Student: I have two sequences to work from. The target is a KilA-N DNA-binding domain-containing protein from Nitrospirota: MPENQLNGRSLSVIAKDIAEGFVTMNPQLLKRFSAENYKELHQFLRKSQKDIRGQNFPTKDVLAIRKRNVRLQRLHQAVTIVEYSAREKRIPLL
The binder, a nanobody numbered straight along its chain, starts as: DVQLQASGGGSVQAGGSLRLSCVASQNISSFNYIGWYRQVPGSQRERVALIIDGLPDYAGSVEGRFTISRDNAKNSIYLQMNNLKPEDSAVYYCRAVGSNDYWGQGTQVTVSS

Predicted structure:
């Protein structure tokens, strides 16, 4: 039960998939996450937000703007869920 | 170094069933991020069903009709597809994520009305 086998590569892919809508973060997915898993996933999610915000804004490309905004929204929702779940488990995420 | 071979696709009438199989060339029992995706030509590959840390997760369009499972003794991942619809027609790819991100070659599913 306390042992899980999610590693940094899997967590990096999960964060990318969340942005693309391939994975939806929910508390049940986090149930078996270790403190290390929470911290790494949180870092990958925040990095994805930073990377997207740092890209050139796709001026006059309405579809690209919508894709950018949806990806940021998905990442924000996932970060919120991770942070709330971590707080309940008393895992510091700094 | 892990090779995934997908099979079980074919043609079926709407309402029918198919069972997809994905056999790995080596032990995948330690892979805790596995699943099935599908792609229609000209579109982006989309999620169908995943198992992440033992928890299955389904796309809304297939929930209640498709079931993902695995058999670690056979190094296999399965997708049971019931009540198939024409919109389920696609190439289906299995995936396993561990130290690397491995994809199968795909198997075609065609559902006719």
């Amino acid at each position: 039960m306390p042992e899980n086998q999610l590693n940094g590569r899997s967590l990096s892919v999960i964060a990318k998939d969340i942005a693309e809508g391939f994975v939806t973060m929910n508390p049940q997915l986090l149930k078996r996450f270790s403190a290390e898993n929470y911290k790494e996933l949180h870092q990958f999610l925040r990095k994805s937000q930073k990377d997207i915000r740092g890209q050139n804004f796709p001026t006059k490309d309405v579809l690209a703007i919508r894709k950018r905004n949806v990806r940021l929204q998905r990442l924000h929702q996932a970060v919120t869920i991770v942070e709330y779940s971590a707080r309940e488990k008393r895992i510091p995420l700094l | 170094d892990v090779q995934l071979q997908a099979s079980g696709g074919g043609s079926v009438q709407a309402g029918g069933s198919l069972r997809l199989s994905c056999v790995a060339s080596q032990n995948i029992s330690s892979f805790n991020y596995i699943g099935w995706y599908r792609q229609v030509p000209g579109s982006q590959r989309e999620r169908v069903a995943l198992i992440i840390d033992g928890l299955p997760d389904y796309a809304g369009s297939v929930e209640g009709r498709f079931t993902i499972s695995r058999d670690n003794a056979k190094n296999s991942i399965y997708l049971q597809m019931n009540n198939l619809k024409p919109e389920d027609s696609a190439v289906y790819y299995c995936r396993a994520v561990g130290s690397n991100d491995y994809w199968g070659q795909g198997t075609q599913v065609t559902v006719s009305s």
Where do they meet?

Tutor: On the target, the site combines helix residues (R9, S10, V13, I14, D17, Q28, L29, R32, K67) with loop residues (N4, Q5, L6, N7, G21, F22, V23, F33). It is mostly greasy, with charges at D17, R9 and R32. In the binder, Y33 in CDR1 lies against the target's V13 and I14 and hydrogen-bonds to D17. In CDR2, I52 and L55 cover nonpolar surface while D53 forms a salt bridge with R32. In CDR3, R95 forms a salt bridge with D17, and framework residues Y37 and R47 meet F22. Every structure and outcome here is computed by a prediction model; no experiment has tested any of it.

Student: Take Y33N in CDR1 with N100T in CDR3. How does that variant compare with the parent sequence?

Tutor: It is far inferior by the score, so the parent sequence stays. Y33 loses its place against V13, I14 and D17, and N100 had only slight contact with R9. The model finds no trustworthy placement for the variant. Asparagine is polar and has no aromatic ring, which may be why it cannot replace tyrosine, though the mutations were made together.

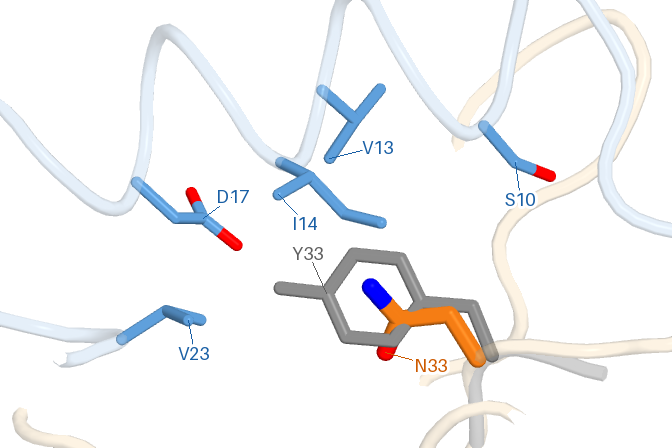
Y33N laid onto the earlier design's pose, with the old side chain gray, the new one orange and target residues S10, V13, I14, D17 and V23 blue. The close-ups each come from a single predicted structure, whose polar contacts are dashed; some don't hold up in repeat predictions, and the text doesn't count them.

Student: What about I52L in CDR2 with S99D in CDR3?

Tutor: This variant is superior by the score and becomes the parent sequence. I52 touched the target's V23 and L29; L52 keeps both and adds I14. S99 only grazed N7 and R9, whereas D99 makes a hydrogen bond to R9 through its backbone. Leucine is nonpolar, like its new neighbor, so the added contact is a plausible gain, but the two mutations' shares are unknown.

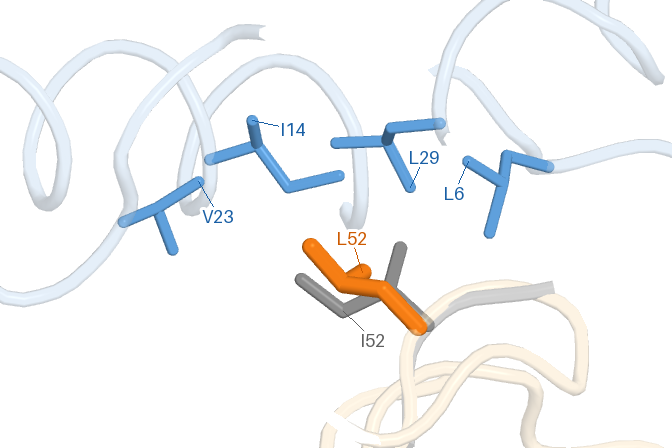
I52L beside target residues L6, I14, V23 and L29.

Student: Now L55V in CDR2, with D99S returning CDR3 to serine.

Tutor: Inferior by the score, so the parent sequence is unchanged. L55 packed against Q28 and L29; V55 makes only light contact with Q28 and R32. S99 retains the backbone hydrogen bond to R9. The visible loss is therefore at 55, where valine's smaller side chain may cover too little, although the pair leaves this unproven.

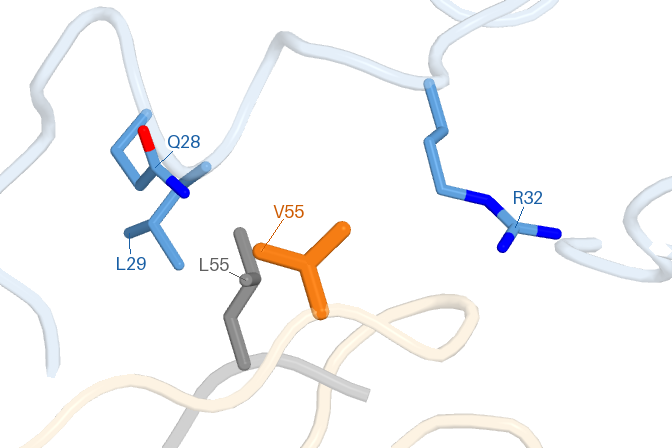
L55V beside target residues Q28, L29 and R32.

Student: And L55M with D101L, the second one in CDR3?

Tutor: Far inferior by the score; we keep the parent sequence. L55 had covered Q28 and L29, and D101 had rested on V13, but the model cannot dock this variant reliably. Methionine and leucine are both nonpolar, so polarity does not explain the failure, and neither mutation can be singled out.

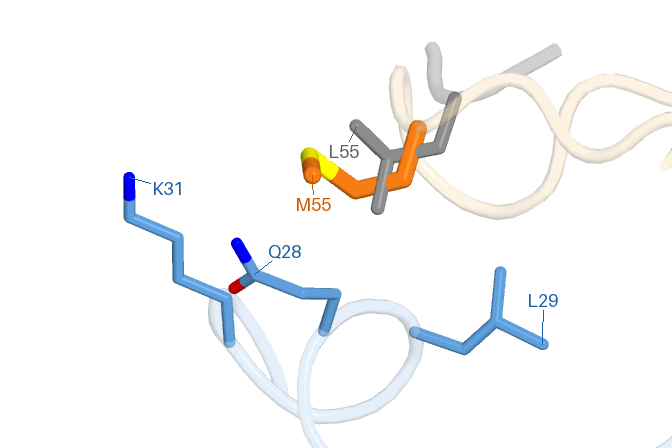
L55M beside target residues Q28, L29 and K31.

Student: Next, two neighbors in CDR2: D53L and L55I.

Tutor: Far superior by the score, and this is the new parent sequence. D53 had a salt bridge with R32 and touched L6. L53 gives up the salt bridge but packs against N4, L6, L29, R32 and F33, keeping the backbone hydrogen bond to R32. I55 holds Q28 and L29 and adds R32. A nonpolar side chain probably suits L6, L29 and F33 better than a charged one, though I55 may contribute too.

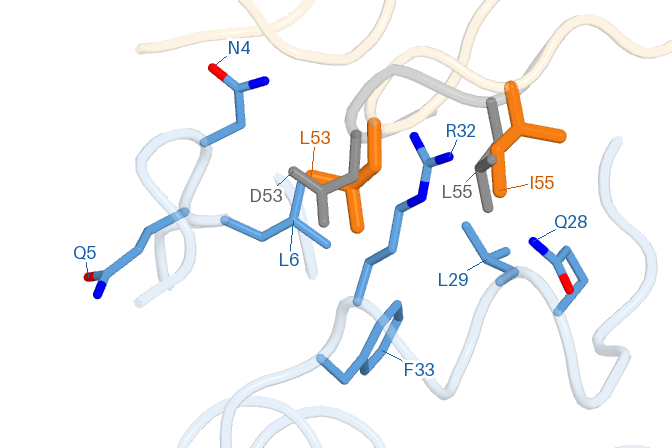
D53L and L55I beside target residues N4, Q5, L6, Q28, L29, R32 and F33.

Student: In CDR1, how do N32L and Y33K do?

Tutor: Far inferior by the score, and not carried forward. In the parent sequence, N32 touches N4, while Y33 packs on I14, D17 and V23 and hydrogen-bonds to D17. With both changed, the predicted placement is unreliable. Lysine's positive charge could in principle attract D17, so the missing aromatic ring is a likelier problem, but N32L could also matter.

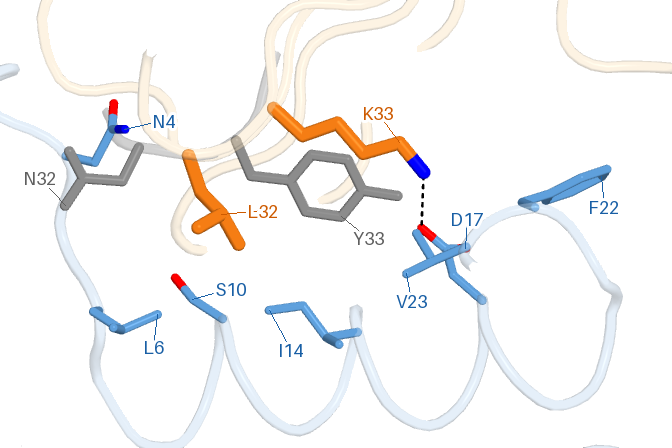
N32L and Y33K beside target residues N4, L6, S10, I14, D17, F22 and V23.

Student: Then L52D and L53A, both in CDR2?

Tutor: Far inferior by the score; the parent sequence holds. L52 covers I14 and L29, and L53 spreads over N4, L6, L29, R32 and F33. The variant has no dependable predicted placement. A charge at 52 and a much smaller side chain at 53 both plausibly weaken a greasy contact.

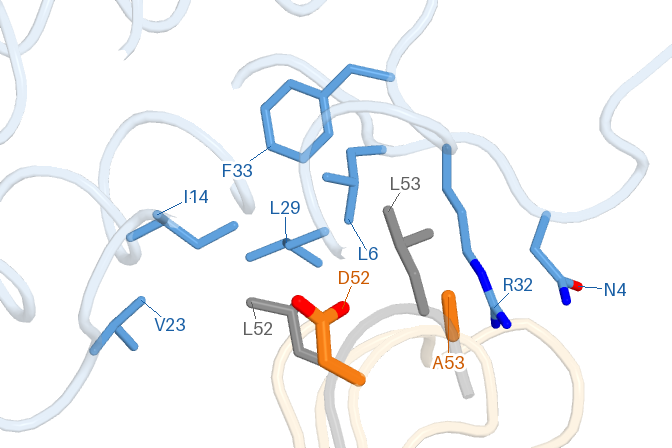
L52D and L53A laid onto the earlier design's pose, beside target residues N4, L6, I14, V23, L29, R32 and F33.

Student: Y33D in CDR1, plus D99S in CDR3?

Tutor: By the score it is far inferior, so nothing changes in the parent sequence. Y33's contacts give way to an aspartate close to the target's D17, and two negative charges should repel. S99 gains a backbone hydrogen bond to R9, but elsewhere V97 loses S10, G98 loses its bond to N7 and D101 loses V13.

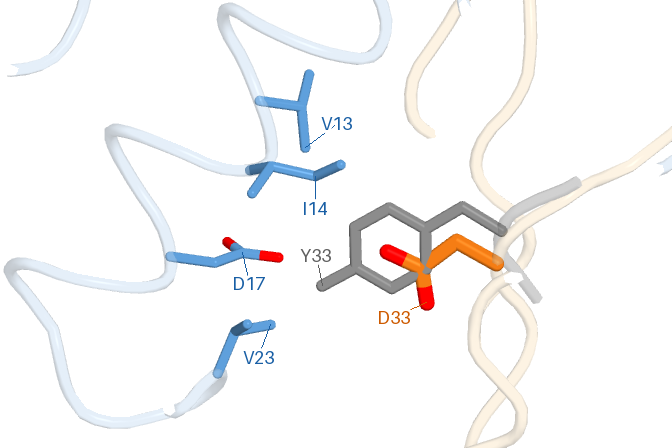
Y33D beside target residues V13, I14, D17 and V23.

Student: What if tryptophan goes in twice, as I55W in CDR2 and V97W in CDR3?

Tutor: That is far inferior by the score, and the parent sequence remains. I55 sits against Q28, L29 and R32, and V97 against S10 and V13. The model no longer gives a credible placement. Tryptophan is much larger than either original residue, so crowding is possible, at one position or both.

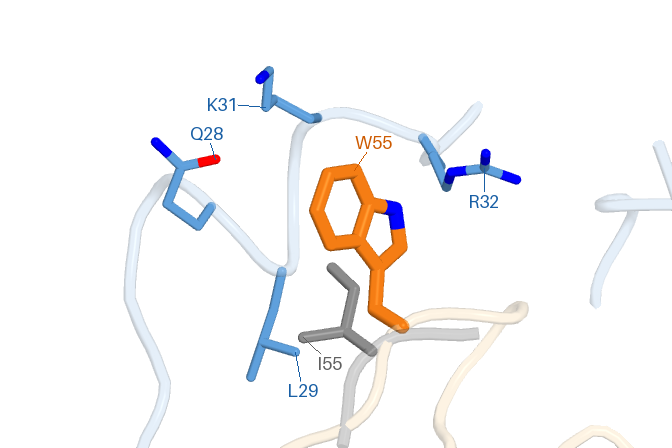
I55W beside target residues Q28, L29, K31 and R32.

Student: L52K in CDR2 with G98A in CDR3?

Tutor: Far inferior by the score, so it is set aside. L52 had I14 and L29 as neighbors, and G98 made backbone hydrogen bonds to N7 and S10; no confident arrangement replaces them. Lysine's charge is a poor match for nonpolar neighbors, but G98A came along with it.

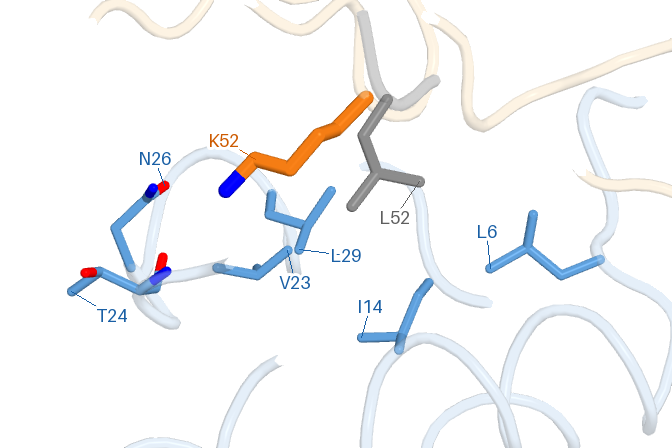
L52K beside target residues L6, I14, V23, T24, N26 and L29.

Student: Here is G98A again, this time with G54W in CDR2.

Tutor: Inferior by the score, though less drastically, and the parent sequence stays. G54 had hardly met R32; W54 packs on it and hydrogen-bonds to N4. A98 keeps its backbone bond to N7 but loses the one to S10. L53 also loses L29, and D101 loses V13, while Y33 and L52 gain contacts. With gains and losses this mixed, the contacts do not settle the cause.

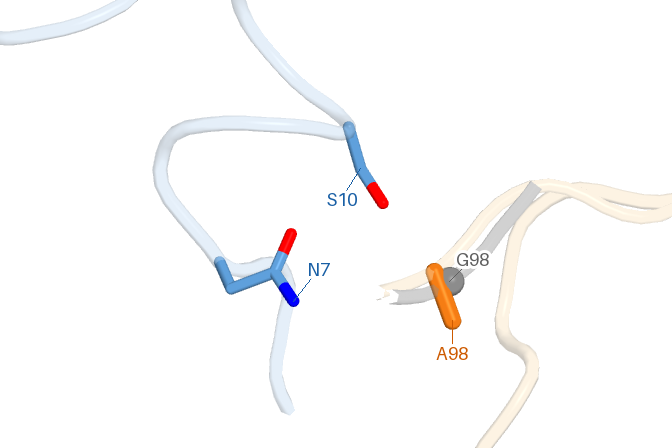
G98A beside target residues N7 and S10.

Student: Suppose L53D restores the starting aspartate, alongside V97Y in CDR3.

Tutor: Far inferior by the score; L53 and V97 stay. The whole pose shifts. D53 touches L6 and hydrogen-bonds to N7 and S10, but N4, L29, R32 and F33 are lost. Y97 keeps V13 without S10, and R47 loses its packing on F22. Swapping a nonpolar side chain for a charged one probably hurts on this surface, even with new hydrogen bonds, though V97Y may share the blame.

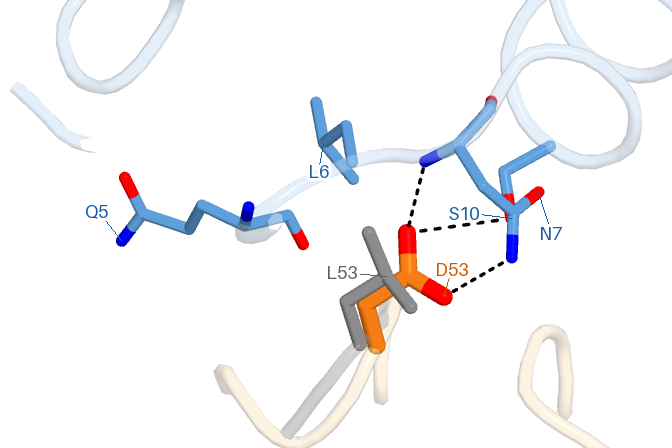
L53D, with the old binder laid onto the new pose, beside target residues Q5, L6, N7 and S10.

Student: N32T in CDR1 with L50F in CDR2?

Tutor: Far inferior by the score, leaving the parent sequence as it was. T32 trades N4 for L6. L50 had only brushed F22 and V23, while F50 packs on V23 and L29. Y33 loses its packing on D17, and L53 loses L29. Other contacts appear, so the list does not explain so large a drop.

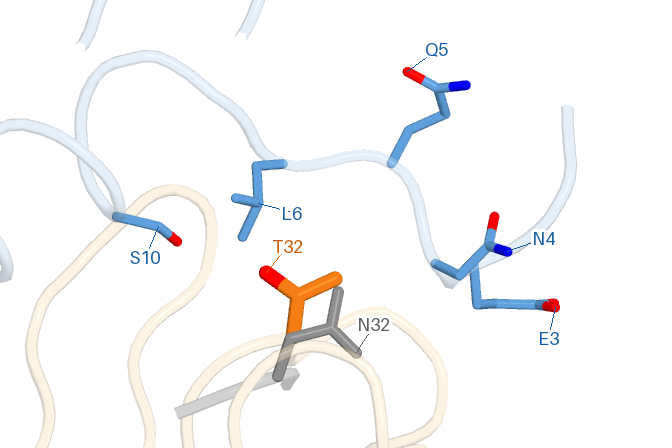
N32T beside target residues E3, N4, Q5, L6 and S10.

Student: And I55E with G98Y?

Tutor: Far inferior by the score, and the parent sequence is kept. E55 forms a salt bridge with R32 but gives up Q28 and L29. Y98 keeps the backbone bond to N7 and loses S10. The salt bridge apparently does not make up for the lost nonpolar contact, though G98Y may add to the harm.

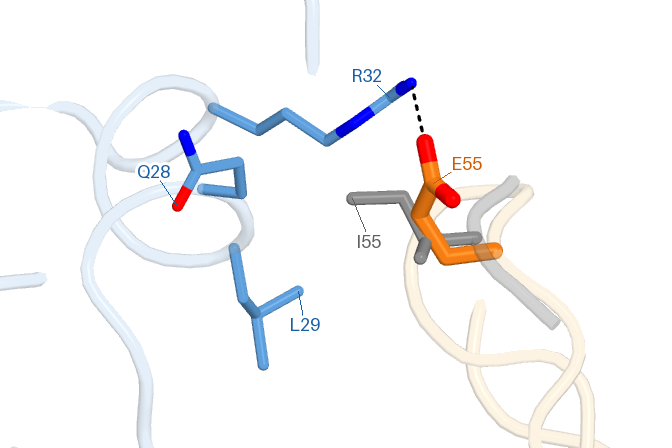
I55E beside target residues Q28, L29 and R32.

Student: How about Y33T in CDR1 and L53H in CDR2?

Tutor: It is far inferior by the score, so neither is adopted. Y33's contacts with I14, D17 and V23 and L53's broad nonpolar packing have no reliable replacement in the model. Threonine is small and lacks a ring, and histidine is more polar than leucine; either could be responsible.

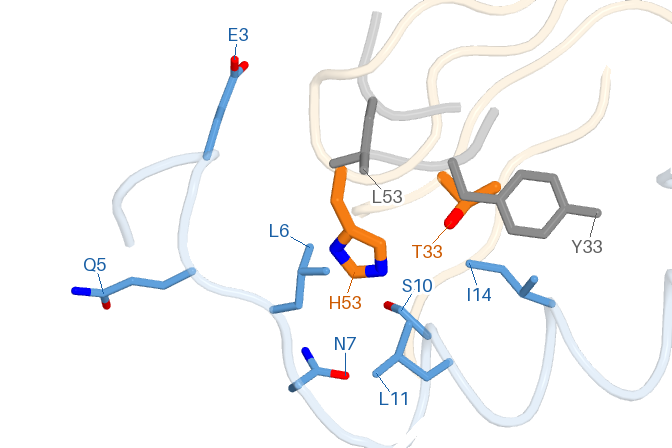
Y33T and L53H beside target residues E3, Q5, L6, N7, S10, L11 and I14.

Student: Y33P, with G98L in CDR3?

Tutor: Far inferior by the score; the parent sequence stands. P33 just touches I14 and has no hydrogen bond to D17. L98 keeps N7 but not S10, and L53 and I55 each lose a contact. N32 gains L6 and S10, evidently not enough. Proline has neither an aromatic ring nor a hydroxyl, a likely part of the loss.

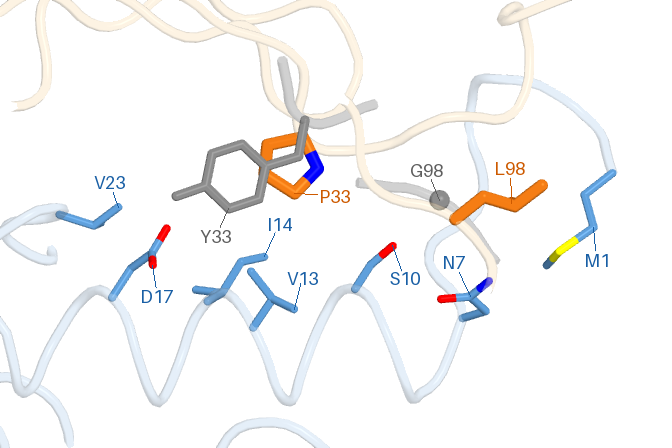
Y33P and G98L beside target residues M1, N7, S10, V13, I14, D17 and V23.

Student: In CDR3, R95D with N100G?

Tutor: Far inferior by the score, and not carried forward. R95 forms a salt bridge with D17, and N100 hydrogen-bonds to R9. The variant has no trustworthy placement. R95D would put a negative charge where a positive one had paired with D17, a plausible cause, though glycine at 100 also removes a side chain that was in use.

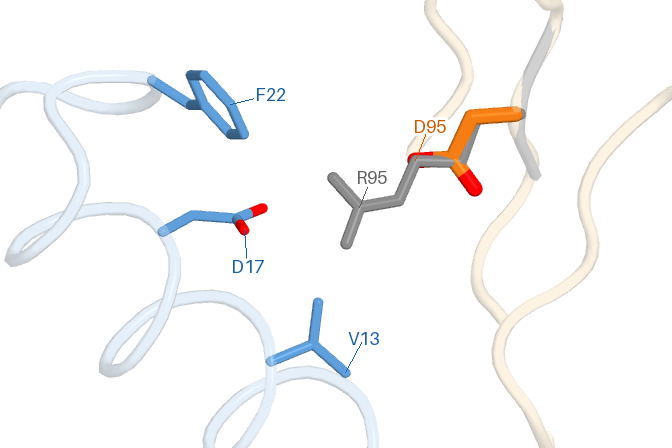
R95D laid onto the earlier design's pose, beside target residues V13, D17 and F22.

Student: L52T in CDR2 and D101N in CDR3?

Tutor: Far inferior by the score, so the parent sequence is retained. T52 touches L6 but loses I14 and L29, while N101 still rests on V13. G98 also loses its backbone bond to S10. Threonine is smaller and more polar than leucine, which may explain the weaker fit at 52.

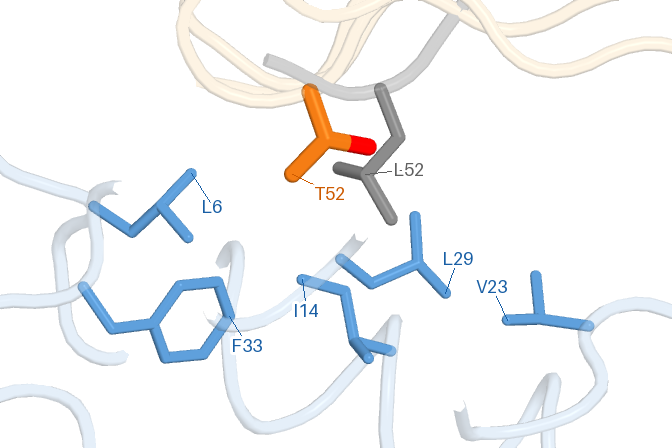
L52T beside target residues L6, I14, V23, L29 and F33.

Student: So which design ends up best?

Tutor: The one carrying I52L, D53L, L55I and S99D, far superior to the start by the score, with a confidently predicted interface: DVQLQASGGGSVQAGGSLRLSCVASQNISSFNYIGWYRQVPGSQRERVALILLGIPDYAGSVEGRFTISRDNAKNSIYLQMNNLKPEDSAVYYCRAVGDNDYWGQGTQVTVSS

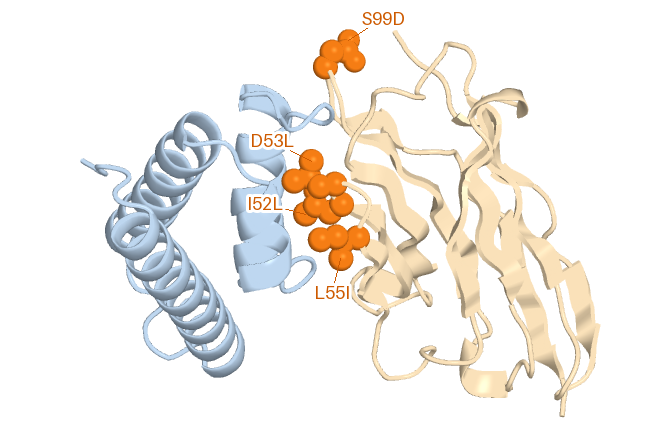
The whole final complex, with the target pale blue, the binder pale orange and the side chains that differ from the start as orange spheres.

Student: What does this target want from a binder?

Tutor: The predictions favor a nonpolar CDR2 surface facing I14, L29, L6 and F33. Leucine serves best at 52 and 53 among the residues tried; aspartate, lysine and threonine at 52, and aspartate, alanine and histidine at 53, all appear in inferior variants. At 55, isoleucine belongs to the best design, while valine, methionine, tryptophan and glutamate all come in losing pairs.

Around D17, the predictions favor tyrosine at 33, which combines an aromatic ring with a hydrogen bond, and arginine at 95 for its opposite charge. Avoid negative charge at either position. None of the five replacements for Y33 is aromatic, so phenylalanine and tryptophan remain open questions.

In CDR3, keep valine at 97 and glycine at 98: larger residues at 97, and anything tried at 98, come with losses, always alongside another mutation. N100 is worth keeping for R9. The value of D99 is unclear, since S99 can make the same backbone bond. Y37 and R47 hold F22 in the model but were never varied.

The broader lesson is that a new hydrogen bond or salt bridge does not guarantee a better prediction if it costs nonpolar contact. Because every variant changes two residues, each of these preferences is an inference worth testing one mutation at a time.